# Nanobody mutations against a bacterial BFN domain-containing protein

The target is a bacterial BFN domain-containing protein.

Target sequence: MNKIELQVMAISRSVTQSANYAVVLGELSGPRRLPVIIGSTEAQAIAIAIEGMQGQRPLTHDLFKNTLETLRTELREVIISDLREGIFFARLVLDRDGEIIEVDSRTSDALALATRFECPIYTYENILESAGIVLEGDEEADEDDNMEMADRQPEKQKDTLSSFNVGELNHMLEEVLSQENYERAAEIRDELNRRKSN

Starting nanobody, numbered sequentially: QVQLQESGGGLVQAGGSLRLSCAASGSGFEDLSLGWYRQAPGKQRELVAHSTMFGYAEYADSVKGRFTISRDNAKNTVYLQMNSLKPEDTAVYYCNARNSVHRGNPKEYWGQGTQVTVSS

Predicted starting complex, target first:
């Protein structure tokens, strides 16, 4: 049970799901990133909290925080605890007068609350291993980097990664990471991982 | 990297209007929060208006109701419409852009500023 603390590194528009956003979570003390696709309302709630903005009236997640505080309940931490069929699950870890209460939550709502309570955000090692991507430090990969490709096609078919070899996928991964396209990076990393496990 | 350039400043009579523009170059403009700050001589720089990447905006009390921030992502431009100007609005106005980073150092970009002078 190795909890790994994360922070919100970026919010950007999803390039693959047009009405959605990618929230990029990063290790506090490490190079891994966890991109999570969420809806626009929740992305706005997270951005408002991170930027410290105060409206005249509480928004939904402000009301949620106020309600918990009125009931003498604190949000101790949130945990991105599971990934099933592309969906992240989270738990709210509440503390009411010493009693620990865990509540199931969408990851987006957990993040919106965690940023308002300013509590830690965690995940587990297995989640980062399966869905995380590593930021490009100079990995010591002495591979054939003089690949002469007839064409370097634009990203047109997001569902055809199987048509590229490992060298092409690694090059594509490096390119999309340099463009901070973490959503596409996660797709490429998943394909690379699938090939390694078999 | 984002580069910001303000325009639209100048001299205006009290009660008049100006529209400031800030053109951004570089990539990723639509994912940035945008703001306008001002600095009068001998005073600290202060926030005038701020907008999230989603368009949720807040204003300093001294300009609420008179100033409006807006953005045009197609033109990579943020605007400040300033109405009912007062002599106390005289300042250098700066465009600001930043990403939303929790518990880290945001990437932040500033323009060079444009002078607004309101005469009585």
């Amino acid at each position: 049970m190795n909890k790994i603390e994360l922070q919100v590194m970026a919010i950007s528009r999803s390039v693959t799901q047009s009405a959605n956003y990618a929230v990029v979570l990063g290790e506090l003390s490490g190079p891994r990133r966890l991109p999570v696709i969420i809806g626009s309302t929740e992305a706005q709630a997270i951005a408002i909290a991170i930027e410290g903005m105060q409206g005249q009236r509480p928004l939904t997640h402000d009301l949620f925080k106020n309600t918990l505080e009125t009931l003498r309940t604190e949000l101790r931490e949130v945990i991105i605890s599971d990934l099933r069929e592309g969906i992240f699950f989270a738990r709210l870890v509440l503390d009411r007068d010493g009693e620990i209460i865990e509540v199931d939550s969408r990851t987006s709502d957990a993040l919106a609350l965690a940023t308002r309570f300013e509590c830690p955000i965690y995940t587990y090692e297995n989640i980062l291993e399966s869905a995380g991507i590593v930021l490009e430090g100079d990995e010591e990969a002495d591979e054939d980097d003089n690949m002469e490709m007839a064409d370097r096609q634009p990203e047109k078919q997001k569902d055809t990664l199987s048509s590229f070899n490992v060298g092409e996928l690694n090059h594509m991964l490096e390119e999309v990471l340099s463009q901070e396209n973490y959503e596409r990076a996660a797709e490429i990393r998943d394909e690379l991982n699938r090939r390694k496990s078999n | 990297q984002v580069q910001l350039q303000e325009s639209g400043g100048g001299l205006v009579q009290a009660g008049g209007s100006l529209r400031l523009s800030c053109a951004a170059s570089g990539s990723g403009f639509e994912d940035l929060s945008l703001g306008w700050y001002r600095q009068a001589p001998g005073k600290q720089r202060e926030l005038v208006a701020h907008s999230t990447m989603f368009g949720y905006a807040e204003y300093a009390d001294s300009v609420k109701g008179r100033f409006t921030i807006s953005r045009d992502n197609a033109k990579n431009t943020v605007y400040l419409q300033m109405n009912s100007l007062k002599p106390e609005d005289t300042a250098v106005y700066y465009c600001n852009a930043r990403n939303s980073v929790h518990r880290g150092n945001p990437k932040e970009y500033w323009g060079q500023g444009t002078q607004v002078t309101v005469s009585s």

All structures and outcomes here come from computation, and none has been checked by experiment.

## Step 1: p.His102Tyr + p.Arg103Leu

Q: In the binder's CDR3, His102 touches target Val8, Ile50 and Thr115, while Arg103 salt-bridges target Glu5. How would predicted binding shift with tyrosine and leucine there?

A: It would probably strengthen, and this variant becomes the incumbent. The pose moves: both new residues make backbone hydrogen bonds with target Met9, and binder Ser100 does so with target Ile11. Tyr102 also hydrogen-bonds to target Glu51. Pairing along the target's strand may outweigh the lost salt bridge.

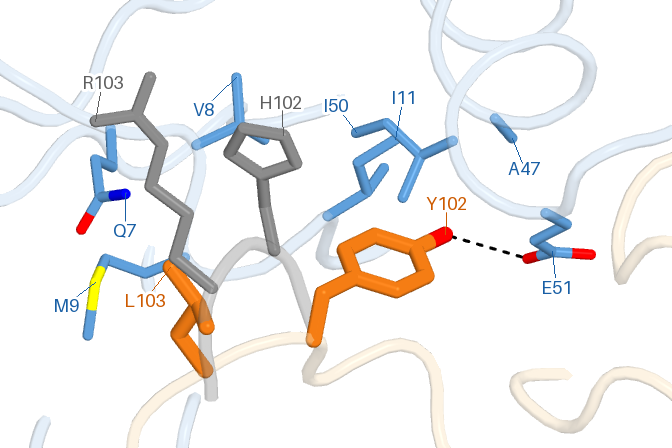
p.His102Tyr + p.Arg103Leu near target Met9 and Glu51, old binder overlaid on the new pose, with old side chains gray, new ones orange and target residues blue. Each close-up shows one of several predicted models, with close polar atoms joined by dashes; the discussion ignores those that don't recur across predictions.

## Step 2: p.Tyr56Arg + p.Tyr102Ile

Q: Binder Tyr56, in CDR2, rests against target Gln44, Ile48, Met53 and Leu59; Tyr102 lies along target Met9 to Ile11. Is this variant predicted to bind more strongly than the incumbent?

A: No, far more weakly, with no reliable placement on the target. Losing two aromatic rings may remove too much packing.

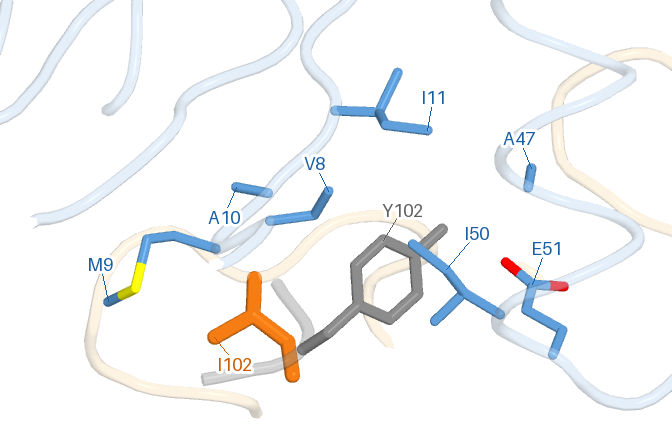
p.Tyr102Ile overlaid on the earlier pose, near target Met9, Ile11 and Ile50.

## Step 3: p.Ser33Asn + p.Phe54His

Q: Binder Ser33, in CDR1, grazes target Glu51. Phe54, in CDR2, nestles against target Tyr21, Ala43, Gln44 and Ala47. True or false: this variant and the incumbent have similar predicted affinity?

A: False; the variant fares far worse, and its pose is uncertain. Polar histidine may suit that largely nonpolar patch poorly, though Asn33 could also contribute.

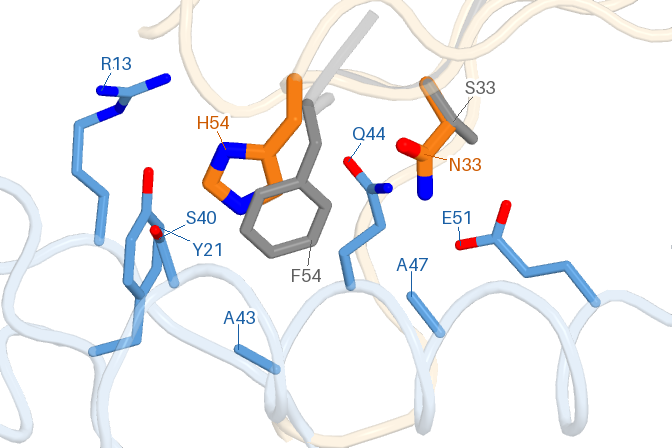
p.Ser33Asn + p.Phe54His overlaid on the earlier pose, near target Tyr21, Ala47 and Glu51.

## Step 4: p.Ser33Lys + p.Glu58Lys

Q: Binder Ser33 sits at the edge of target Glu51, and CDR2's Glu58 hydrogen-bonds to the backbone of target Gln54. Do lysines here push predicted affinity up or down?

A: Sharply down, and no convincing complex emerges. Lysine cannot accept a hydrogen bond as glutamate does, and may be too long for position 33.

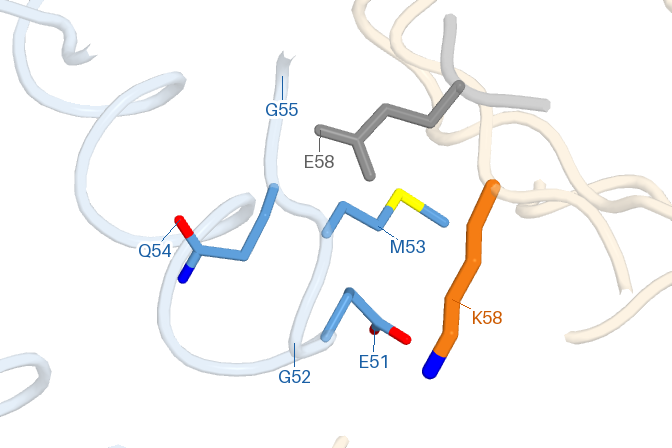
p.Glu58Lys near target Met53, Gln54 and Gly55.

## Step 5: p.Tyr56Arg + p.Tyr102Trp

Q: Binder Tyr56 covers target Ile48 and its neighbors, while Tyr102 hydrogen-bonds to target Glu51. Does this pair of mutations strengthen modelled binding?

A: No, it gets much weaker, without a dependable pose. Arg56 is a suspect, being shared with step 2, but tryptophan also adds bulk and removes a hydroxyl.

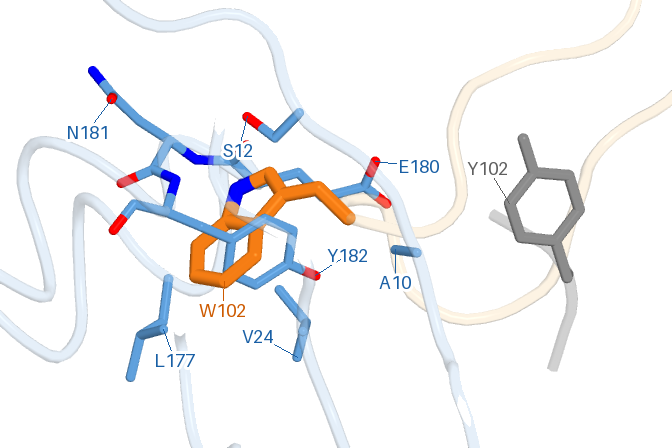
p.Tyr102Trp overlaid on the earlier pose, with target Ala10, Ser12 and Glu180.

## Step 6: p.Ser33Ile + p.Ser100Val

Q: Binder Ser33 brushes target Glu51, and Ser100 pairs with the backbone of target Ile11. How would predicted binding respond to branched, hydrophobic replacements?

A: It would likely weaken greatly. Ile33 meets target Glu51 and Val100 touches target Ile11 and Ile50, but the backbone bond disappears, as does binder His50's hydrogen bond to Glu51. The extra bulk may disturb this polar network.

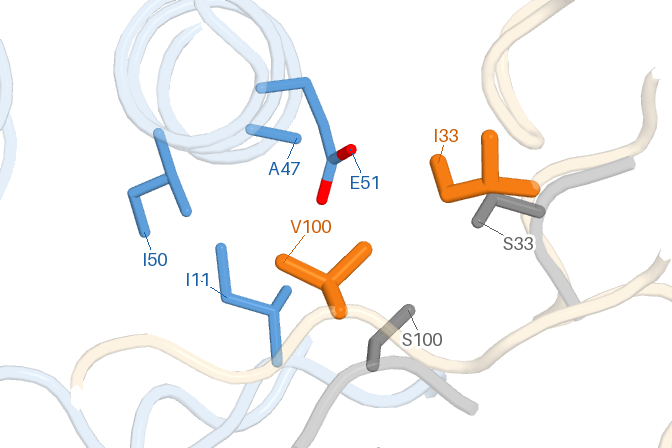
p.Ser33Ile + p.Ser100Val near target Ile11, Ile50 and Glu51.

## Step 7: p.Phe54Met + p.Tyr56Leu

Q: Binder Phe54 and Tyr56 both lean on the target helix carrying Gln44. Is a variant with aliphatic side chains here a stronger predicted binder?

A: No, a far weaker one, and where it sits is unclear. Hydrophobicity alone seems insufficient, so shape probably matters.

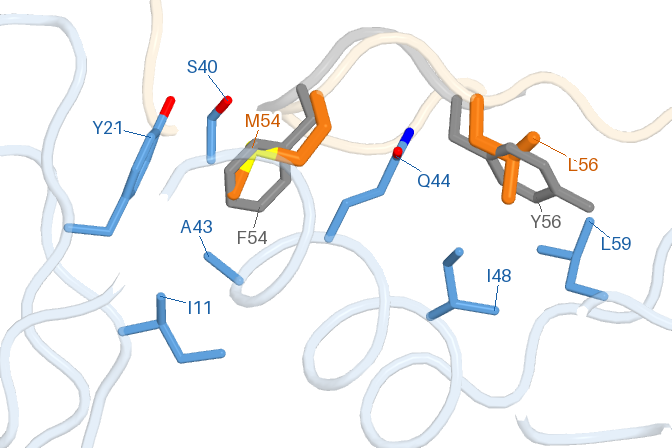
p.Phe54Met + p.Tyr56Leu near target Tyr21, Gln44 and Ile48.

## Step 8: p.Val101Arg + p.Leu103Arg

Q: In CDR3, binder Val101 touches target Ala10, and Leu103 touches target Gln7 and Met9. True or false: two arginines leave predicted binding about equal?

A: False; the variant is expected to bind better and becomes the incumbent. Arg101 salt-bridges target Glu180. Arg103 keeps the backbone bond to target Met9 and hydrogen-bonds to Gln7. These long, cationic side chains plausibly preserve packing while complementing an acidic target.

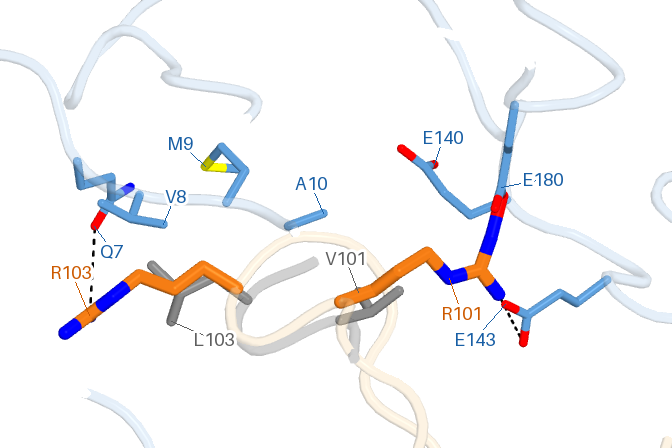
p.Val101Arg + p.Leu103Arg near target Gln7, Met9 and Glu180.

## Step 9: p.Tyr56Glu + p.Tyr109Met

Q: Binder Tyr56 spans target Gln44, Ile48, Met53 and Leu59, whereas CDR3's Tyr109 makes no lasting contact. Which way do these mutations move predicted affinity?

A: Far down. Glu56 hydrogen-bonds to target Gln44 and retains Ile48, but loses Met53 and Leu59. A charge beside Ile48 may be costly, or Met109, still out of contact, may act indirectly.

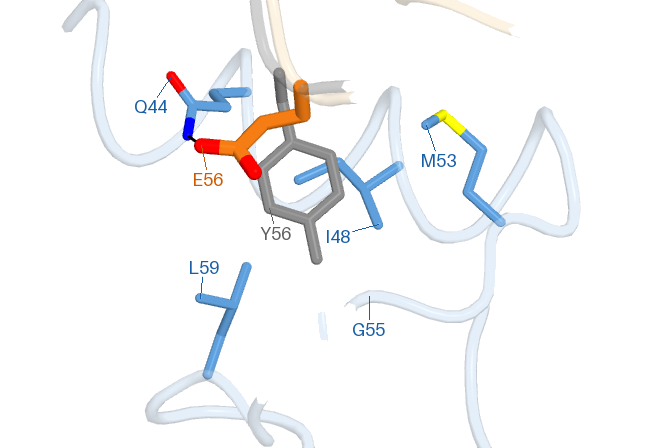
p.Tyr56Glu near target Gln44, Ile48 and Met53.

## Step 10: p.Ser27Gly + p.Tyr56Leu

Q: Binder Ser27, in CDR1, has no stable target contact, while Tyr56 reaches from target Gln44 to Met53. Does this combination strengthen predicted binding?

A: No, it weakens markedly. Leu56 keeps only target Ile48, perhaps suffering from less packing with no hydrogen bond in return. Gly27 stays clear of the target but could loosen its loop.

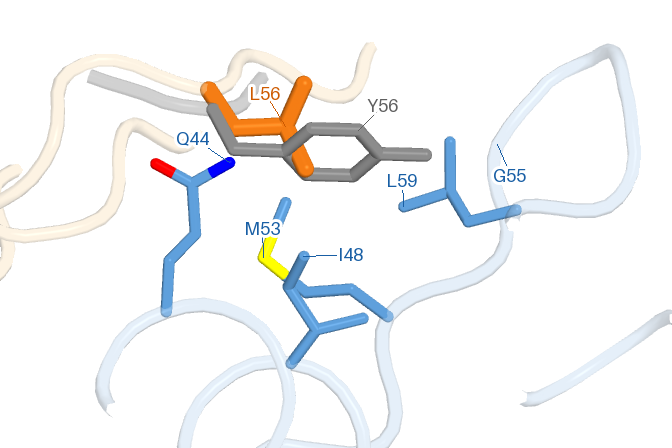
p.Tyr56Leu near target Gln44, Ile48 and Leu59.

## Step 11: p.Gly28Ser + p.Phe54Leu

Q: CDR1's Gly28 makes no steady contact, and binder Phe54 fills the patch between target Tyr21 and Ala47. How would predicted binding shift with serine and leucine?

A: It would likely weaken. Leu54 keeps target Tyr21, Ala43 and Gln44 but trades Ala47 for Ser40, while Ser28 stays off the interface. A flat ring may fit better here.

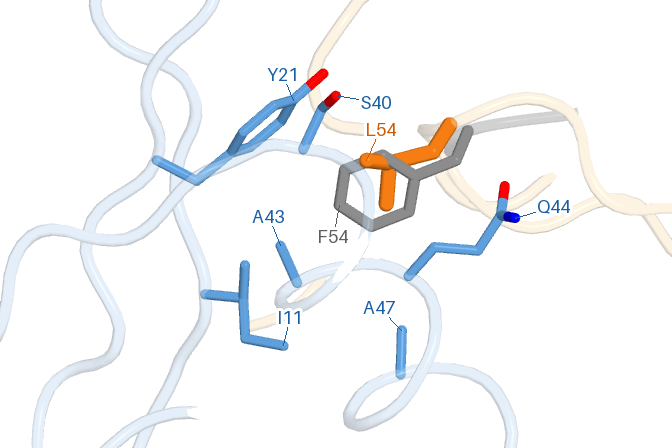
p.Phe54Leu near target Tyr21, Ser40 and Ala47.

## Step 12: p.Phe54Tyr + p.Ser100Thr

Q: Binder Phe54 contacts target Tyr21 and the adjacent helix; Ser100 pairs with target Ile11. Do these conservative mutations give a stronger predicted binder?

A: No, a much weaker one. Tyr54 keeps the same neighbors and Thr100 keeps the backbone bond, so the contacts leave the drop unexplained.

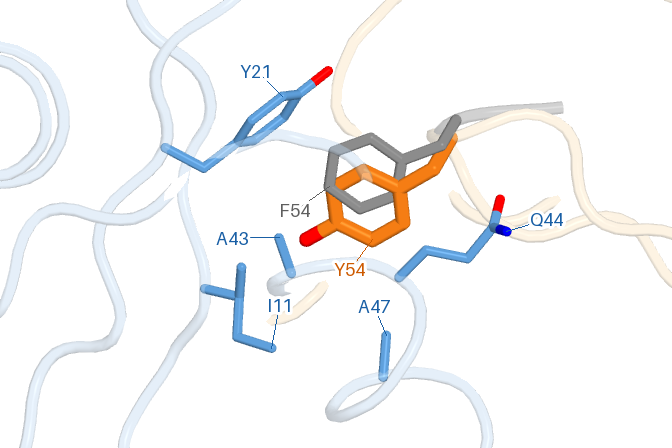
p.Phe54Tyr near target Tyr21, Ala43 and Ala47, with the old binder overlaid on the new pose.

## Step 13: p.Ser100Thr + p.Arg103Pro

Q: Binder Ser100 and Arg103 make backbone bonds with target Ile11 and Met9, respectively. True or false: this variant matches the incumbent in predicted binding?

A: False; it does far worse. The pose changes, sending Thr100 to target Glu51 and Pro103 to Ile50, and binder Tyr102 also loses its bond to Met9. Proline lacks a backbone NH and may disrupt the strand pairing.

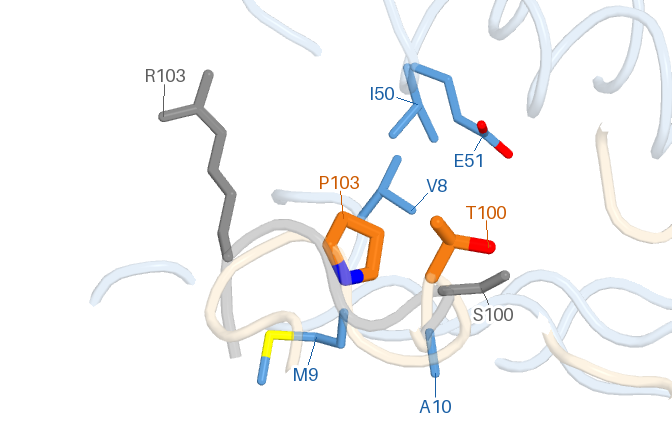
p.Ser100Thr + p.Arg103Pro near target Met9, Ile50 and Glu51, with the old binder overlaid on the new pose.

## Step 14: p.Phe54Tyr + p.Arg103Gln

Q: Binder Phe54 sits against target Tyr21 and Ala47, and Arg103 hydrogen-bonds to target Gln7. Would you expect modelled affinity to rise or fall?

A: It falls steeply. Gln103 keeps the backbone bond to target Met9 but loses the charge and the Gln7 hydrogen bond. Tyr54's contacts again look unchanged, though its appearance in two weakened variants suggests the hydroxyl is unwelcome.

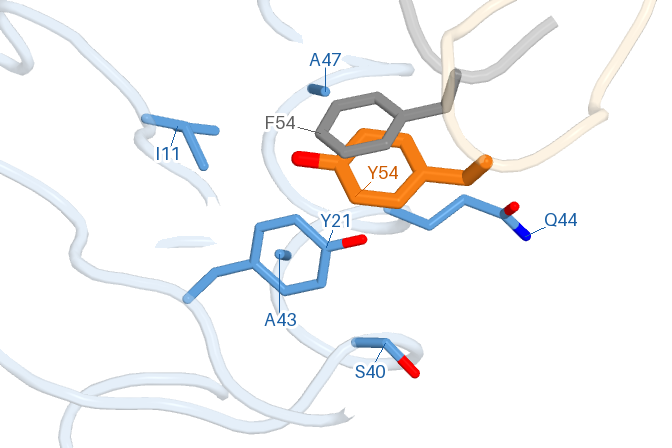
p.Phe54Tyr near target Tyr21, Gln44 and Ala47.

## Step 15: p.Glu30Asp + p.Tyr56Asn

Q: Binder Glu30, in CDR1, rests on target Arg13, while Tyr56 covers target Gln44, Ile48, Met53 and Leu59. Does shortening both strengthen predicted binding?

A: Yes, and the variant becomes the incumbent. Asp30 only skims target Arg13, while Asn56 hydrogen-bonds to Gln44 and touches Ile48. The pose shifts: binder Thr52 gains target Ala47, Ile48 and Glu51, and Ser100 and Tyr102 lose their backbone bonds to Ile11 and Met9. Glu56 made the same contacts as Asn56, so a smaller, neutral side chain or the new pose may be the difference. Neither mutation is tested alone.

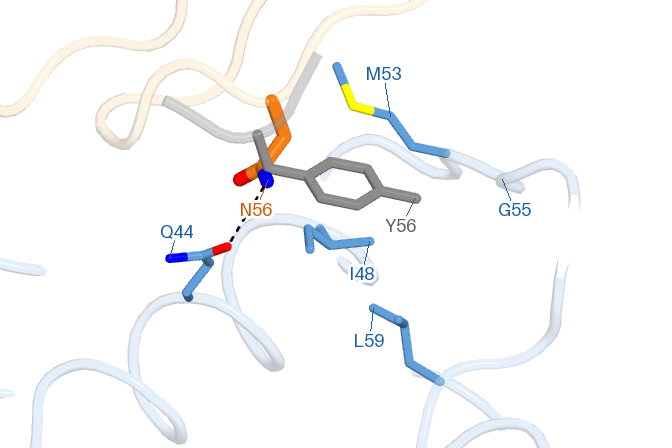
p.Tyr56Asn near target Gln44, Ile48 and Met53.

## The resulting design

The best design overall comes from step 15, with a confidently modelled interface and far better predicted binding than the start. It carries p.Glu30Asp + p.Tyr56Asn + p.Val101Arg + p.His102Tyr; position 103 has returned to arginine.

Final sequence: QVQLQESGGGLVQAGGSLRLSCAASGSGFDDLSLGWYRQAPGKQRELVAHSTMFGNAEYADSVKGRFTISRDNAKNTVYLQMNSLKPEDTAVYYCNARNSRYRGNPKEYWGQGTQVTVSS

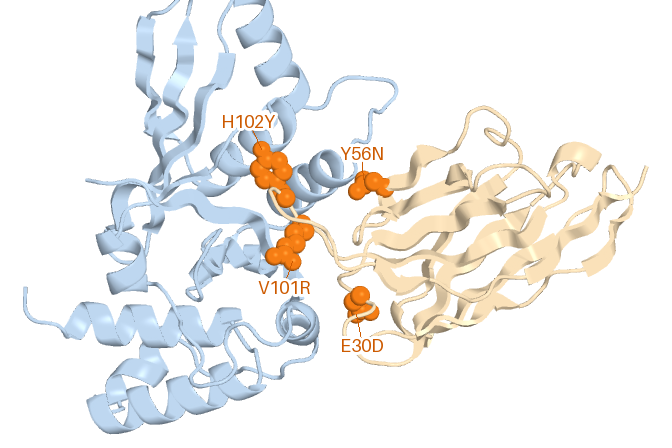
The final complex, target pale blue and binder pale orange, with side chains that differ from the start as orange spheres.

## What this target wants

On the target's helical face, the predictions favor phenylalanine at binder position 54, against target Tyr21 and Ala47, and a small, neutral hydrogen-bonding residue at 56, beside Gln44. Binder Ser33, His50 and Arg98 surround target Glu51 with polar partners, and binder Glu58 holds the backbone of target Gln54.

In CDR3, they favor a small serine at 100 and a tyrosine flanked by arginines. In the final pose, Tyr102 pairs with the backbone of target Val8 and packs against Ile50, Ala114 and Ile121. Arg101 now salt-bridges target Glu143, and Arg103 does the same with Glu5.

The predictions argue against replacing binder Phe54, enlarging Ser33 or Ser100, placing charge or leucine at 56, reversing the charge at 58, and putting proline in the CDR3 stretch that pairs with the target. Since every mutation comes with a partner, these single-position preferences remain inferences.